Redesigning a nanobody against the ribonuclease P protein

The target was the ribonuclease P protein component of Ureaplasma urealyticum serovar 10.

Target sequence: MANFISLKRNEDILNIIKKQQKIHSNHIVVYFCETNLKKVRLAISISKKKFKLATQRNRIRRLIKAWFIAANVLVESYDIVVLVKPSFIDGSFVLNCDNIKKILQTIISKHKQNKINK

Starting nanobody, numbered sequentially along the chain: EVQLLESGGGLVQPGGSLRLSCAASGRIDGIEAMAWFRQAPGKERELVSEIDSDSSIYYADSVKGRFTISRDNSKNTLYLQMNSLKPEDTAVYYCNAYILVSDVLRRYWGQGTLVTVSS

The predicted pose of the binder on its target:
């Protein structure tokens, strides 16, 4: 099982977004920030304006969690916020899993992007 | 323990048709997605088509209108009907699936089936 937990506080989510460390893909934007927590905290932000059905939003959350689990990349000590673009409905599950794997590998390799700890 | 077995590859002339099958066996608690990938000599493996748990279907632009993906849920079997085949469709075709076993979601690959479109 993946070692991530939910990131719930709006203040924490906004602080991560404010740091502007992000990677864009076709269907999502991934904001990230290094922490000392030895775990991943994950928030998935889905616009109720763009995705009006609660069942649709719940399916999107389930899919994105499955991508992180399936990517099987050991990521620790990060807060991650995923913003979902309207184009998400046009995506492929298997391609999105591959993209998440690449994004996570990029995050791990860019340790110098953790500039706020000074 | 979970196995994916492809069949139906072969040698066919341009404009011909083939039907690929992929049978999933073993302990399967659920399937999030099943897909066909292909790898031509000297090229990277690429997604051809996908059907997910909601029956949403994806096709690569290069195969739209010529290939049809389908699934028989009673047999855990994925199909790819390939029509109007072209020499550029020559590749090893791989079945791929994201399968849930005992609350763990894992990616599985078949061993591949060769499709050759001779000109």
């Amino acid at each position: 099982m993946a070692n991530f937990i939910s990131l719930k506080r709006n203040e924490d989510i906004l602080n991560i977004i404010k740091k502007q460390q992000k990677i864009h893909s076709n269907h999502i934007v991934v904001y990230f920030c290094e922490t000392n927590l030895k775990k991943v905290r994950l928030a998935i932000s889905i616009s109720k304006k763009k995705f009006k059905l609660a069942t649709q939003r719940n399916r999107i959350r389930r899919l994105i969690k499955a991508w992180f689990i399936a990517a099987n990349v050991l990521v620790e000590s990060y807060d991650i916020v995923v913003l979902v673009k309207p184009s998400f409905i046009d995506g492929s599950f298997v391609l999105n899993c591959d993209n998440i794997k690449k994004i996570l590998q990029t995050i791990i390799s860019k340790h110098k992007q953790n500039k706020i700890n000074k | 323990e979970v196995q994916l077995l492809e069949s139906g590859g072969g040698l066919v002339q341009p404009g011909g048709s083939l039907r690929l099958s992929c049978a999933a066996s073993g302990r399967i608690d659920g399937i999030e997605a099943m897909a066909w990938f292909r790898q031509a000599p000297g090229k990277e493996r690429e997604l051809v088509s996908e059907i997910d748990s909601d029956s949403s279907i994806y096709y690569a632009d290069s195969v739209k209108g010529r290939f049809t993906i389908s699934r028989d849920n009673s047999k855990n079997t994925l199909y790819l009907q390939m029509n109007s085949l072209k020499p550029e469709d020559t590749a090893v075709y791989y079945c791929n699936a994201y399968i849930l076993v005992s609350d763990v979601l894992r990616r599985y690959w078949g061993q591949g089936t060769l499709v050759t479109v001779s000109s």

All structures and binding outcomes described here were predicted by computer, not measured.

The first step, E32Q/Y58N, made the modelled interaction weaker. The binder's Glu32 had formed a salt bridge with target Arg62 and rested against Phe93; neutral glutamine kept only the Phe93 contact. The binder's Tyr58 had lain against target Ser92 and Leu95, whereas the smaller asparagine only grazed Gly91 and Ser92. Either loss could have mattered, and the starting design remained the parent sequence.

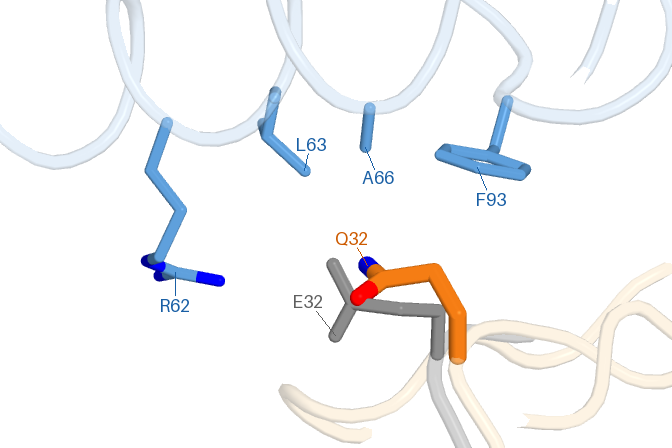
E32Q near target Arg62 and Phe93, with the old side chain in gray, the new one in orange and target residues in blue. Throughout, dashed lines are the polar contacts of just the one model drawn; the text counts only contacts that most of the models share.

With A33G/Y98T, the nanobody was expected to be a much weaker binder. Its Ala33 had touched target Phe93, and its Tyr98 had spanned Ala70, Phe93, Val94 and Cys97. The variant could not be placed reliably, so its contacts were unknown, but both replacements removed bulk facing a hydrophobic patch.

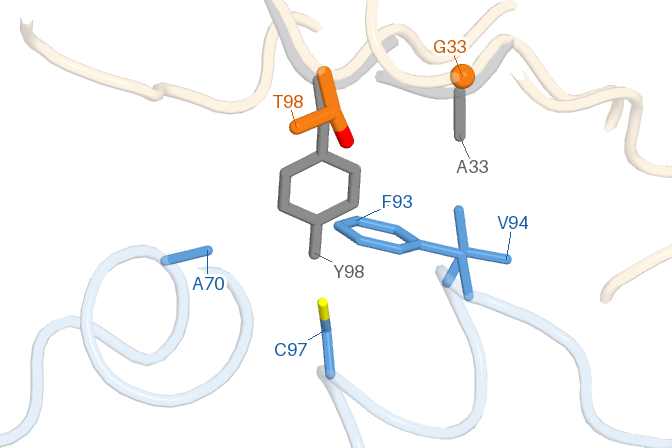
Y98T and A33G, laid onto the parent's pose, near target Ala70, Phe93, Val94 and Cys97.

Next came E32L/S53E/D54Y/Y98M, which underperformed in silico and had no dependable binding pose. The binder gave up the acids that had paired with target Arg62 and Arg59, along with the ring of Tyr98, while position 53, barely in reach of Arg62, gained a charge. No single replacement could be blamed.

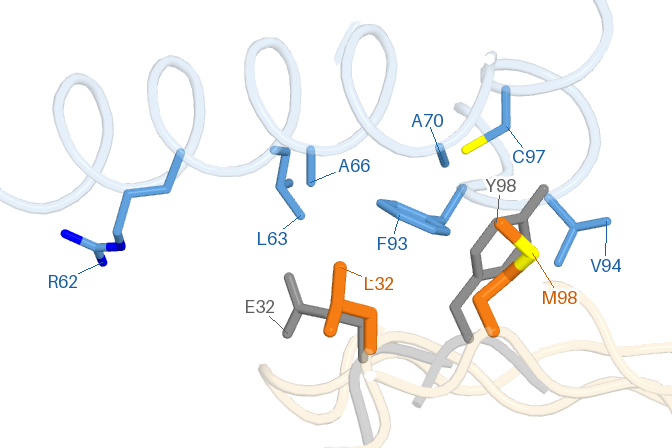
Y98M and E32L near target Arg62, Ala70, Phe93 and Val94.

A35T/E50L/D54Q/Y58I was expected to reduce affinity sharply, and its placement was uncertain. The binder's Glu50 had hydrogen-bonded to target Ser92 and the backbone of Phe93 and Val94, which a leucine side chain cannot do. That was a plausible cause, though the other replacements also altered residues facing target Val94, Arg59 and Leu95.

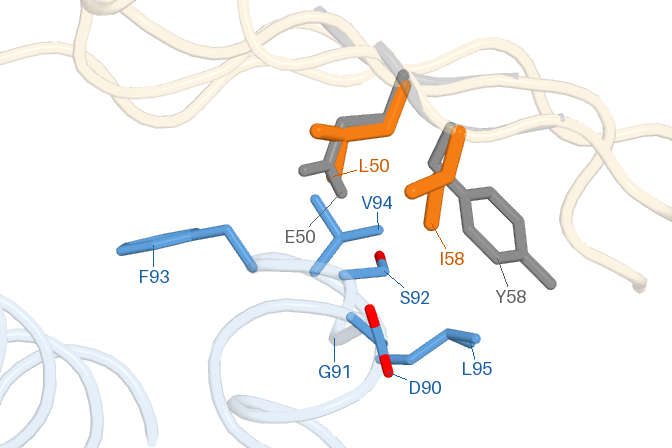
E50L and Y58I, laid onto the parent's pose, near target Ser92, Phe93, Val94 and Leu95.

The modelled interaction became far weaker with Y58F/R107G, leaving no trustworthy pose. Phenylalanine preserved the ring that had met target Ser92 and Leu95, dropping only its hydroxyl. Glycine removed the binder's salt bridge to target Asp98 and may have loosened the CDR3 loop, making it the likelier culprit.

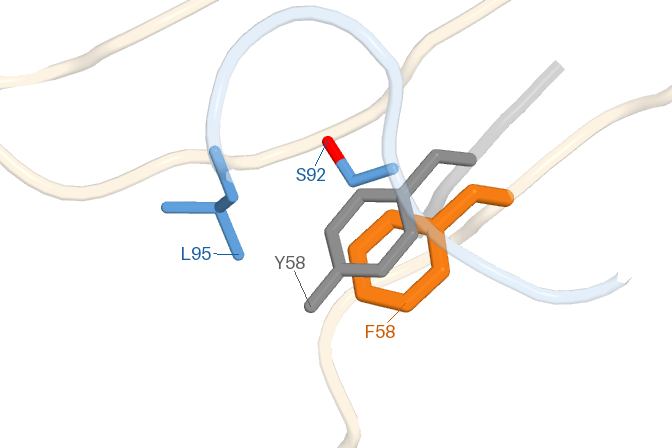
Y58F beside target Ser92 and Leu95.

A35M/D54I/Y98I/L105A underperformed badly in silico. Without a reliable complex, only the parent offered clues. Methionine may have crowded target Val94, Ile54 could not pair with target Arg59, and the smaller residues at binder positions 98 and 105 offered less surface to the patch around target Ala66, Ala70 and Phe93.

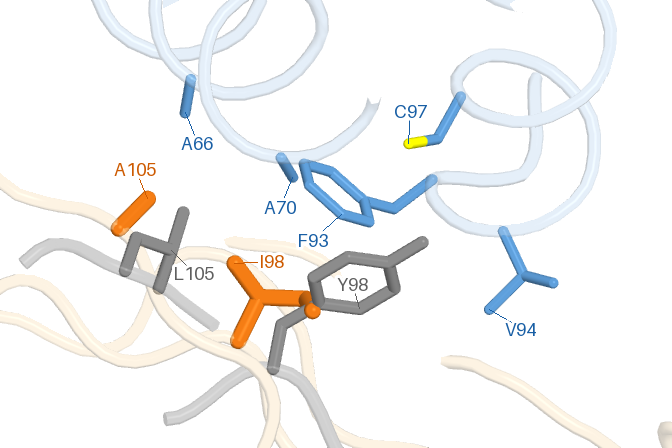
Y98I and L105A near target Ala66, Ala70, Phe93 and Val94.

The step S53L/Y58I/Y98L/R107L gave what was expected to be a far weaker binder, with no settled pose. The binder's Ser53 had contributed little contact, but its tyrosines had covered the region around target Phe93 and Leu95, and its Arg107 had paired with target Asp98. Hydrophobic character alone apparently could not substitute for their shape and charge.

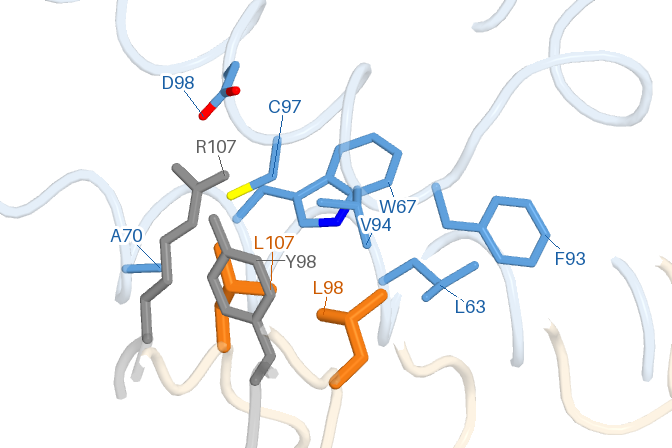
Y98L and R107L near target Phe93, Val94, Cys97 and Asp98.

I28T/A33V/D54E/L100I was expected to enhance affinity, and it became the parent sequence. The binder's Val33 still met target Phe93, Glu54 preserved the salt bridge to target Arg59, and position 28 still made no lasting contact. Ile100 reached target Ala66, where leucine had found no steady partner, and may have supplied useful packing. Elsewhere, binder Glu32 shifted from target Phe93 to Leu63, while binder Ala35 and Tyr98 lost their packing against Val94 and Ala70, respectively.

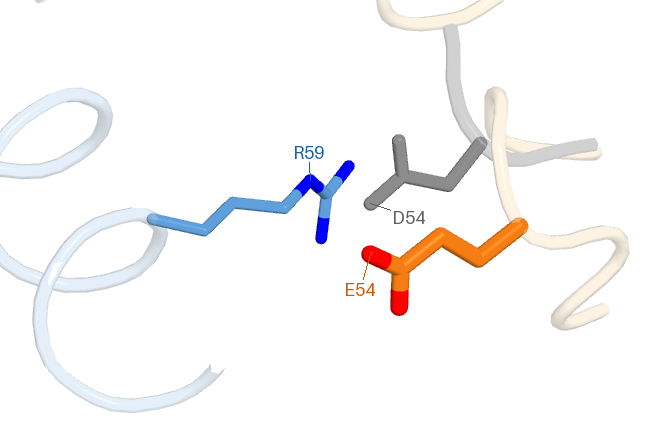
D54E beside target Arg59.

D52N/S56R made the modelled interaction stronger and was carried forward. The binder's Asn52 only brushed target Arg59, with which aspartate had formed a salt bridge, and Arg56, like the serine before it, scarcely reached target Ile89. Binder Ile100 picked up target Phe93, but the contacts did not clearly explain the gain.

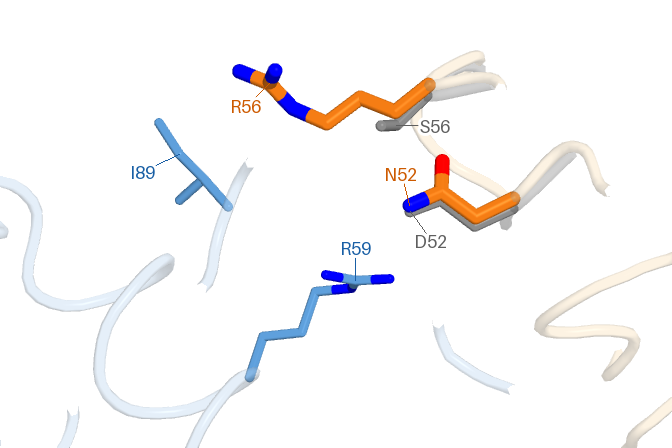
D52N and S56R near target Arg59 and Ile89.

Y58W/Y98H outperformed its parent in silico and took its place. The binder's Trp58 lay against target Ser92 and Leu95 as tyrosine had, and its broader ring may have covered them better. Binder His98 kept target Phe93 but released Val94, so the full reach of tyrosine was not essential in this combination.

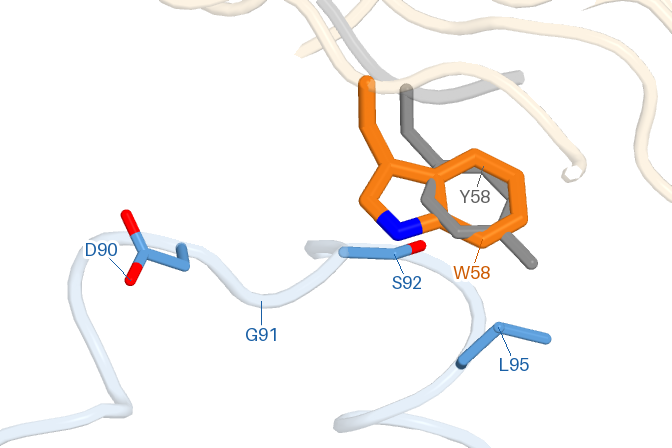
Y58W near target Asp90, Gly91, Ser92 and Leu95.

With E32Y/E54Y/D103E/L105I, the nanobody was expected to be a stronger binder, and all four replacements entered the parent sequence. Binder Glu32 and Glu54 had by then both been pairing with target Arg59. Tyr32 instead packed against target Leu63, Trp67 and Phe93 and hydrogen-bonded to Trp67, while Tyr54 settled on Ile89 and Phe93. Binder Glu103 kept the salt bridge to target Lys65 and also reached Ile69. Binder Ile105 left target Phe93 but retained Ala70 and added Ala66 and Trp67.

Among other shifts, binder Asn52 gained a hydrogen bond to the backbone of target Ile89, and Ser53 lost one to Arg59. Broader hydrophobic packing seemed to outweigh the lost pairing with Arg59. Tyr54 had also appeared in the third step, a reminder that a group's outcome is no verdict on each member.

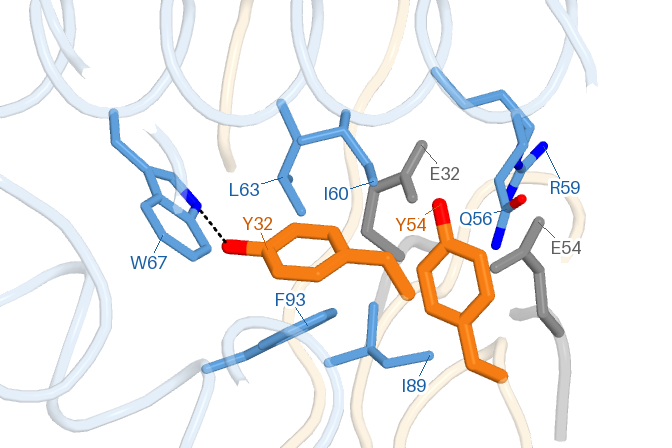
E32Y and E54Y near target Arg59, Leu63, Trp67, Ile89 and Phe93.

W58R/N96W was expected to reduce affinity substantially, so the parent stood. The binder's Arg58 kept target Ser92 and hydrogen-bonded to the Asp90 backbone, but abandoned Leu95. Binder Trp96 pressed on target Val94, which asparagine had only skimmed, and may have displaced its neighbors: binder Val33 and His98 lost Val94, and Leu47 lost Leu95.

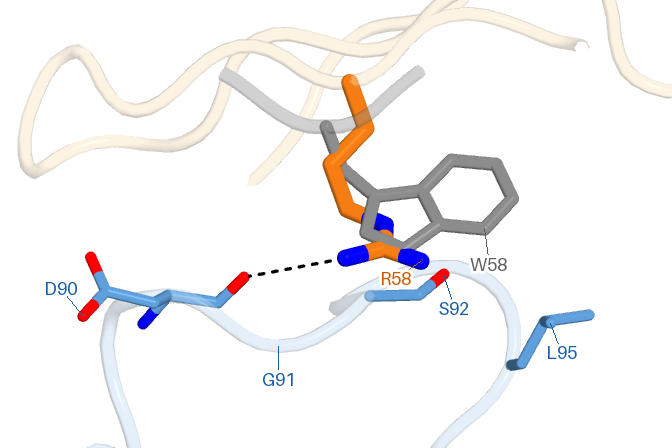
W58R near target Asp90, Gly91, Ser92 and Leu95.

The modelled interaction got much weaker with Y32I/N52T/W58Y/I105F. Binder Ile32 held only target Phe93, forfeiting Leu63 and Trp67, and Thr52 lost the hydrogen bond to the target's Ile89 backbone. Binder Tyr58 kept tryptophan's partners, but Phe105, despite its size, touched only target Ala70. The retreat from Trp67, with looser packing around target Val94, probably contributed.

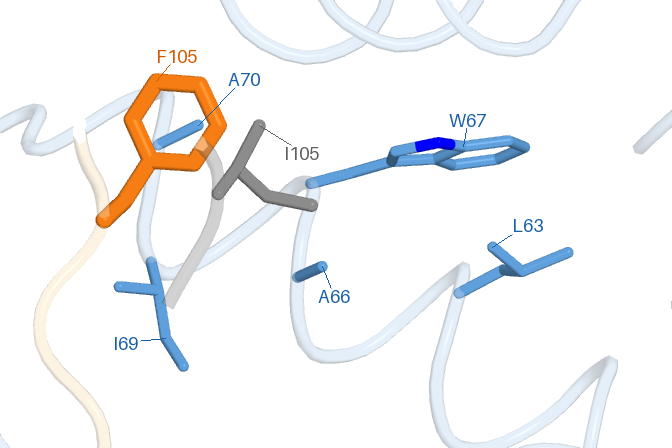
I105F near target Ala66, Trp67 and Ala70.

V33Q/Y54N/N96S/E103N underperformed by a wide margin in silico. Binder Gln33 kept target Phe93 but lost Val94, and Ser96 had no steady partner. Binder Asn54 gave up target Ile89 and Phe93, while Asn103 lost the Lys65 salt bridge and only grazed Ile69. Binder Tyr32 also let go of target Trp67. These neutral polar side chains seemed poor substitutes for packing and charge, despite a new hydrogen bond from binder Arg56 to the target's Ile89 backbone.

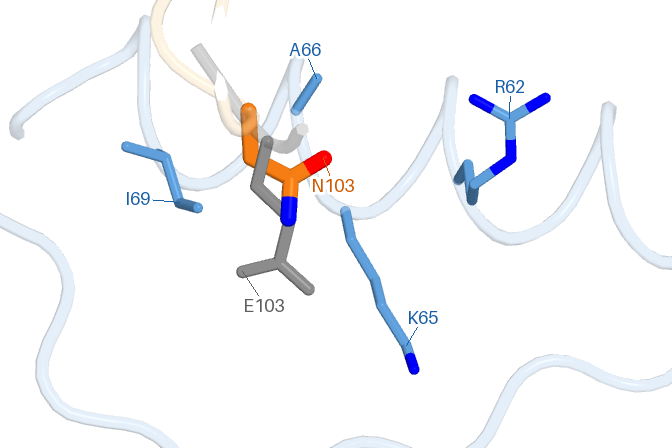
E103N near target Arg62, Lys65, Ala66 and Ile69.

After A35V/E50T, the design was expected to be a much weaker binder and could not be positioned with confidence. Threonine can form hydrogen bonds, but it is shorter than binder Glu50 and uncharged, so it probably could not reproduce the bonds to target Ser92 and the adjoining backbone. Binder Val35 also added bulk near target Val94.

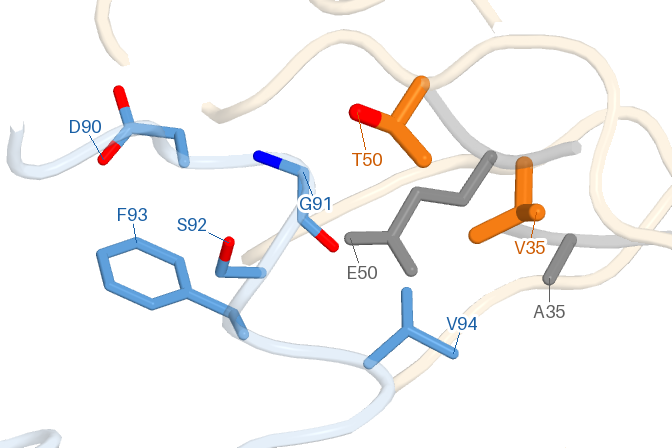
E50T and A35V near target Ser92, Phe93 and Val94.

V33I/R107E was expected to reduce affinity. Binder Ile33 met target Phe93 and Val94 just as valine had, whereas Glu107 lost the salt bridge to target Asp98 and made no stable contact. Like charges may have repelled, although binder His98 and Ile105 also slipped off target Val94 and Ala70, respectively.

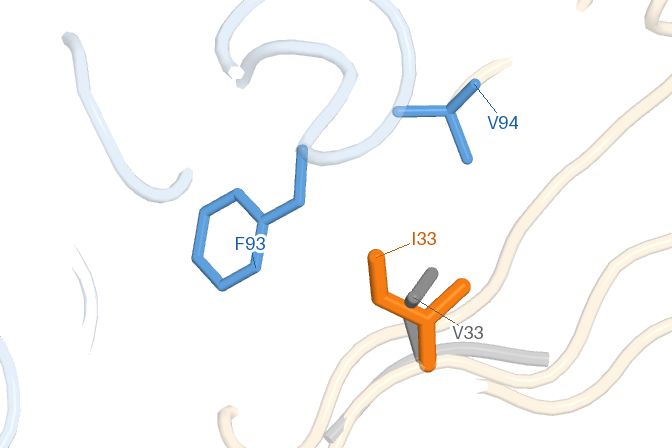
V33I beside target Phe93 and Val94.

E50L/I57H/W58F/R107V underperformed in silico, and the nanobody adopted a different pose. Binder Leu50 touched target Leu95 in place of the former hydrogen bonds, and Phe58 moved to Val94. Binder His57 lost a faint contact with target Asp90, and Val107, unable to pair with Asp98, barely reached Asn26. Losing the polar anchors plausibly allowed the shift.

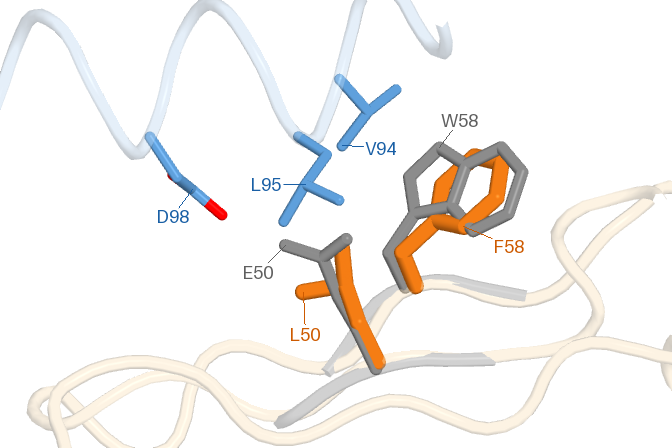
E50L and W58F near target Val94, Leu95 and Asp98, with the old binder laid onto the new pose.

The best design was therefore the one from the eleventh step. It carried I28T/E32Y/A33V/D52N/D54Y/S56R/Y58W/Y98H/L100I/D103E/L105I, had a confidently modelled interface and was expected to be a far stronger binder than the starting nanobody.

Final sequence: EVQLLESGGGLVQPGGSLRLSCAASGRTDGIYVMAWFRQAPGKERELVSEINSYSRIWYADSVKGRFTISRDNSKNTLYLQMNSLKPEDTAVYYCNAHIIVSEVIRRYWGQGTLVTVSS

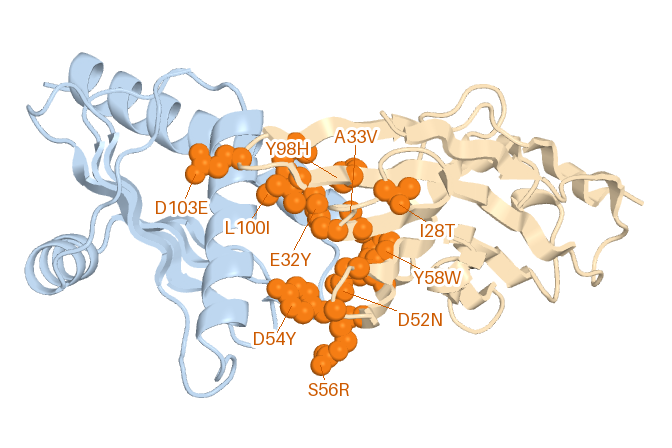
The final complex, with the target in pale blue, the binder in pale orange and side chains that differ from the start as orange spheres.

Every step changed several residues, so the preferences of individual positions remained inferences. The predictions favored close hydrophobic coverage of the target's helices. That meant aromatic rings at binder positions 32 and 54, facing target Trp67, Ile89 and Phe93, and tryptophan at 58, facing Ser92 and Leu95. Binder Val33, Phe37, Leu47 and His98 surrounded target Val94, while isoleucines at 100 and 105 together covered Leu63, Ala66, Trp67 and Ala70.

The predictions also favored specific polar partners. Binder Glu50 bonded to target Ser92 and the backbone of Phe93 and Val94, and binder Asn52 to the Ile89 backbone. Binder Arg56, Glu103 and Arg107 formed salt bridges with target Asp90, Lys65 and Asp98, respectively, whereas pairing with target Arg59 and Arg62 appeared dispensable once packing took its place.

Every variant that replaced binder Glu50 or Arg107 was predicted to bind more weakly, as was every one that enlarged Ala35 or put a non-aromatic residue at 58 or 98. The predictions favored avoiding those changes and building well-fitted packing around the existing polar anchors.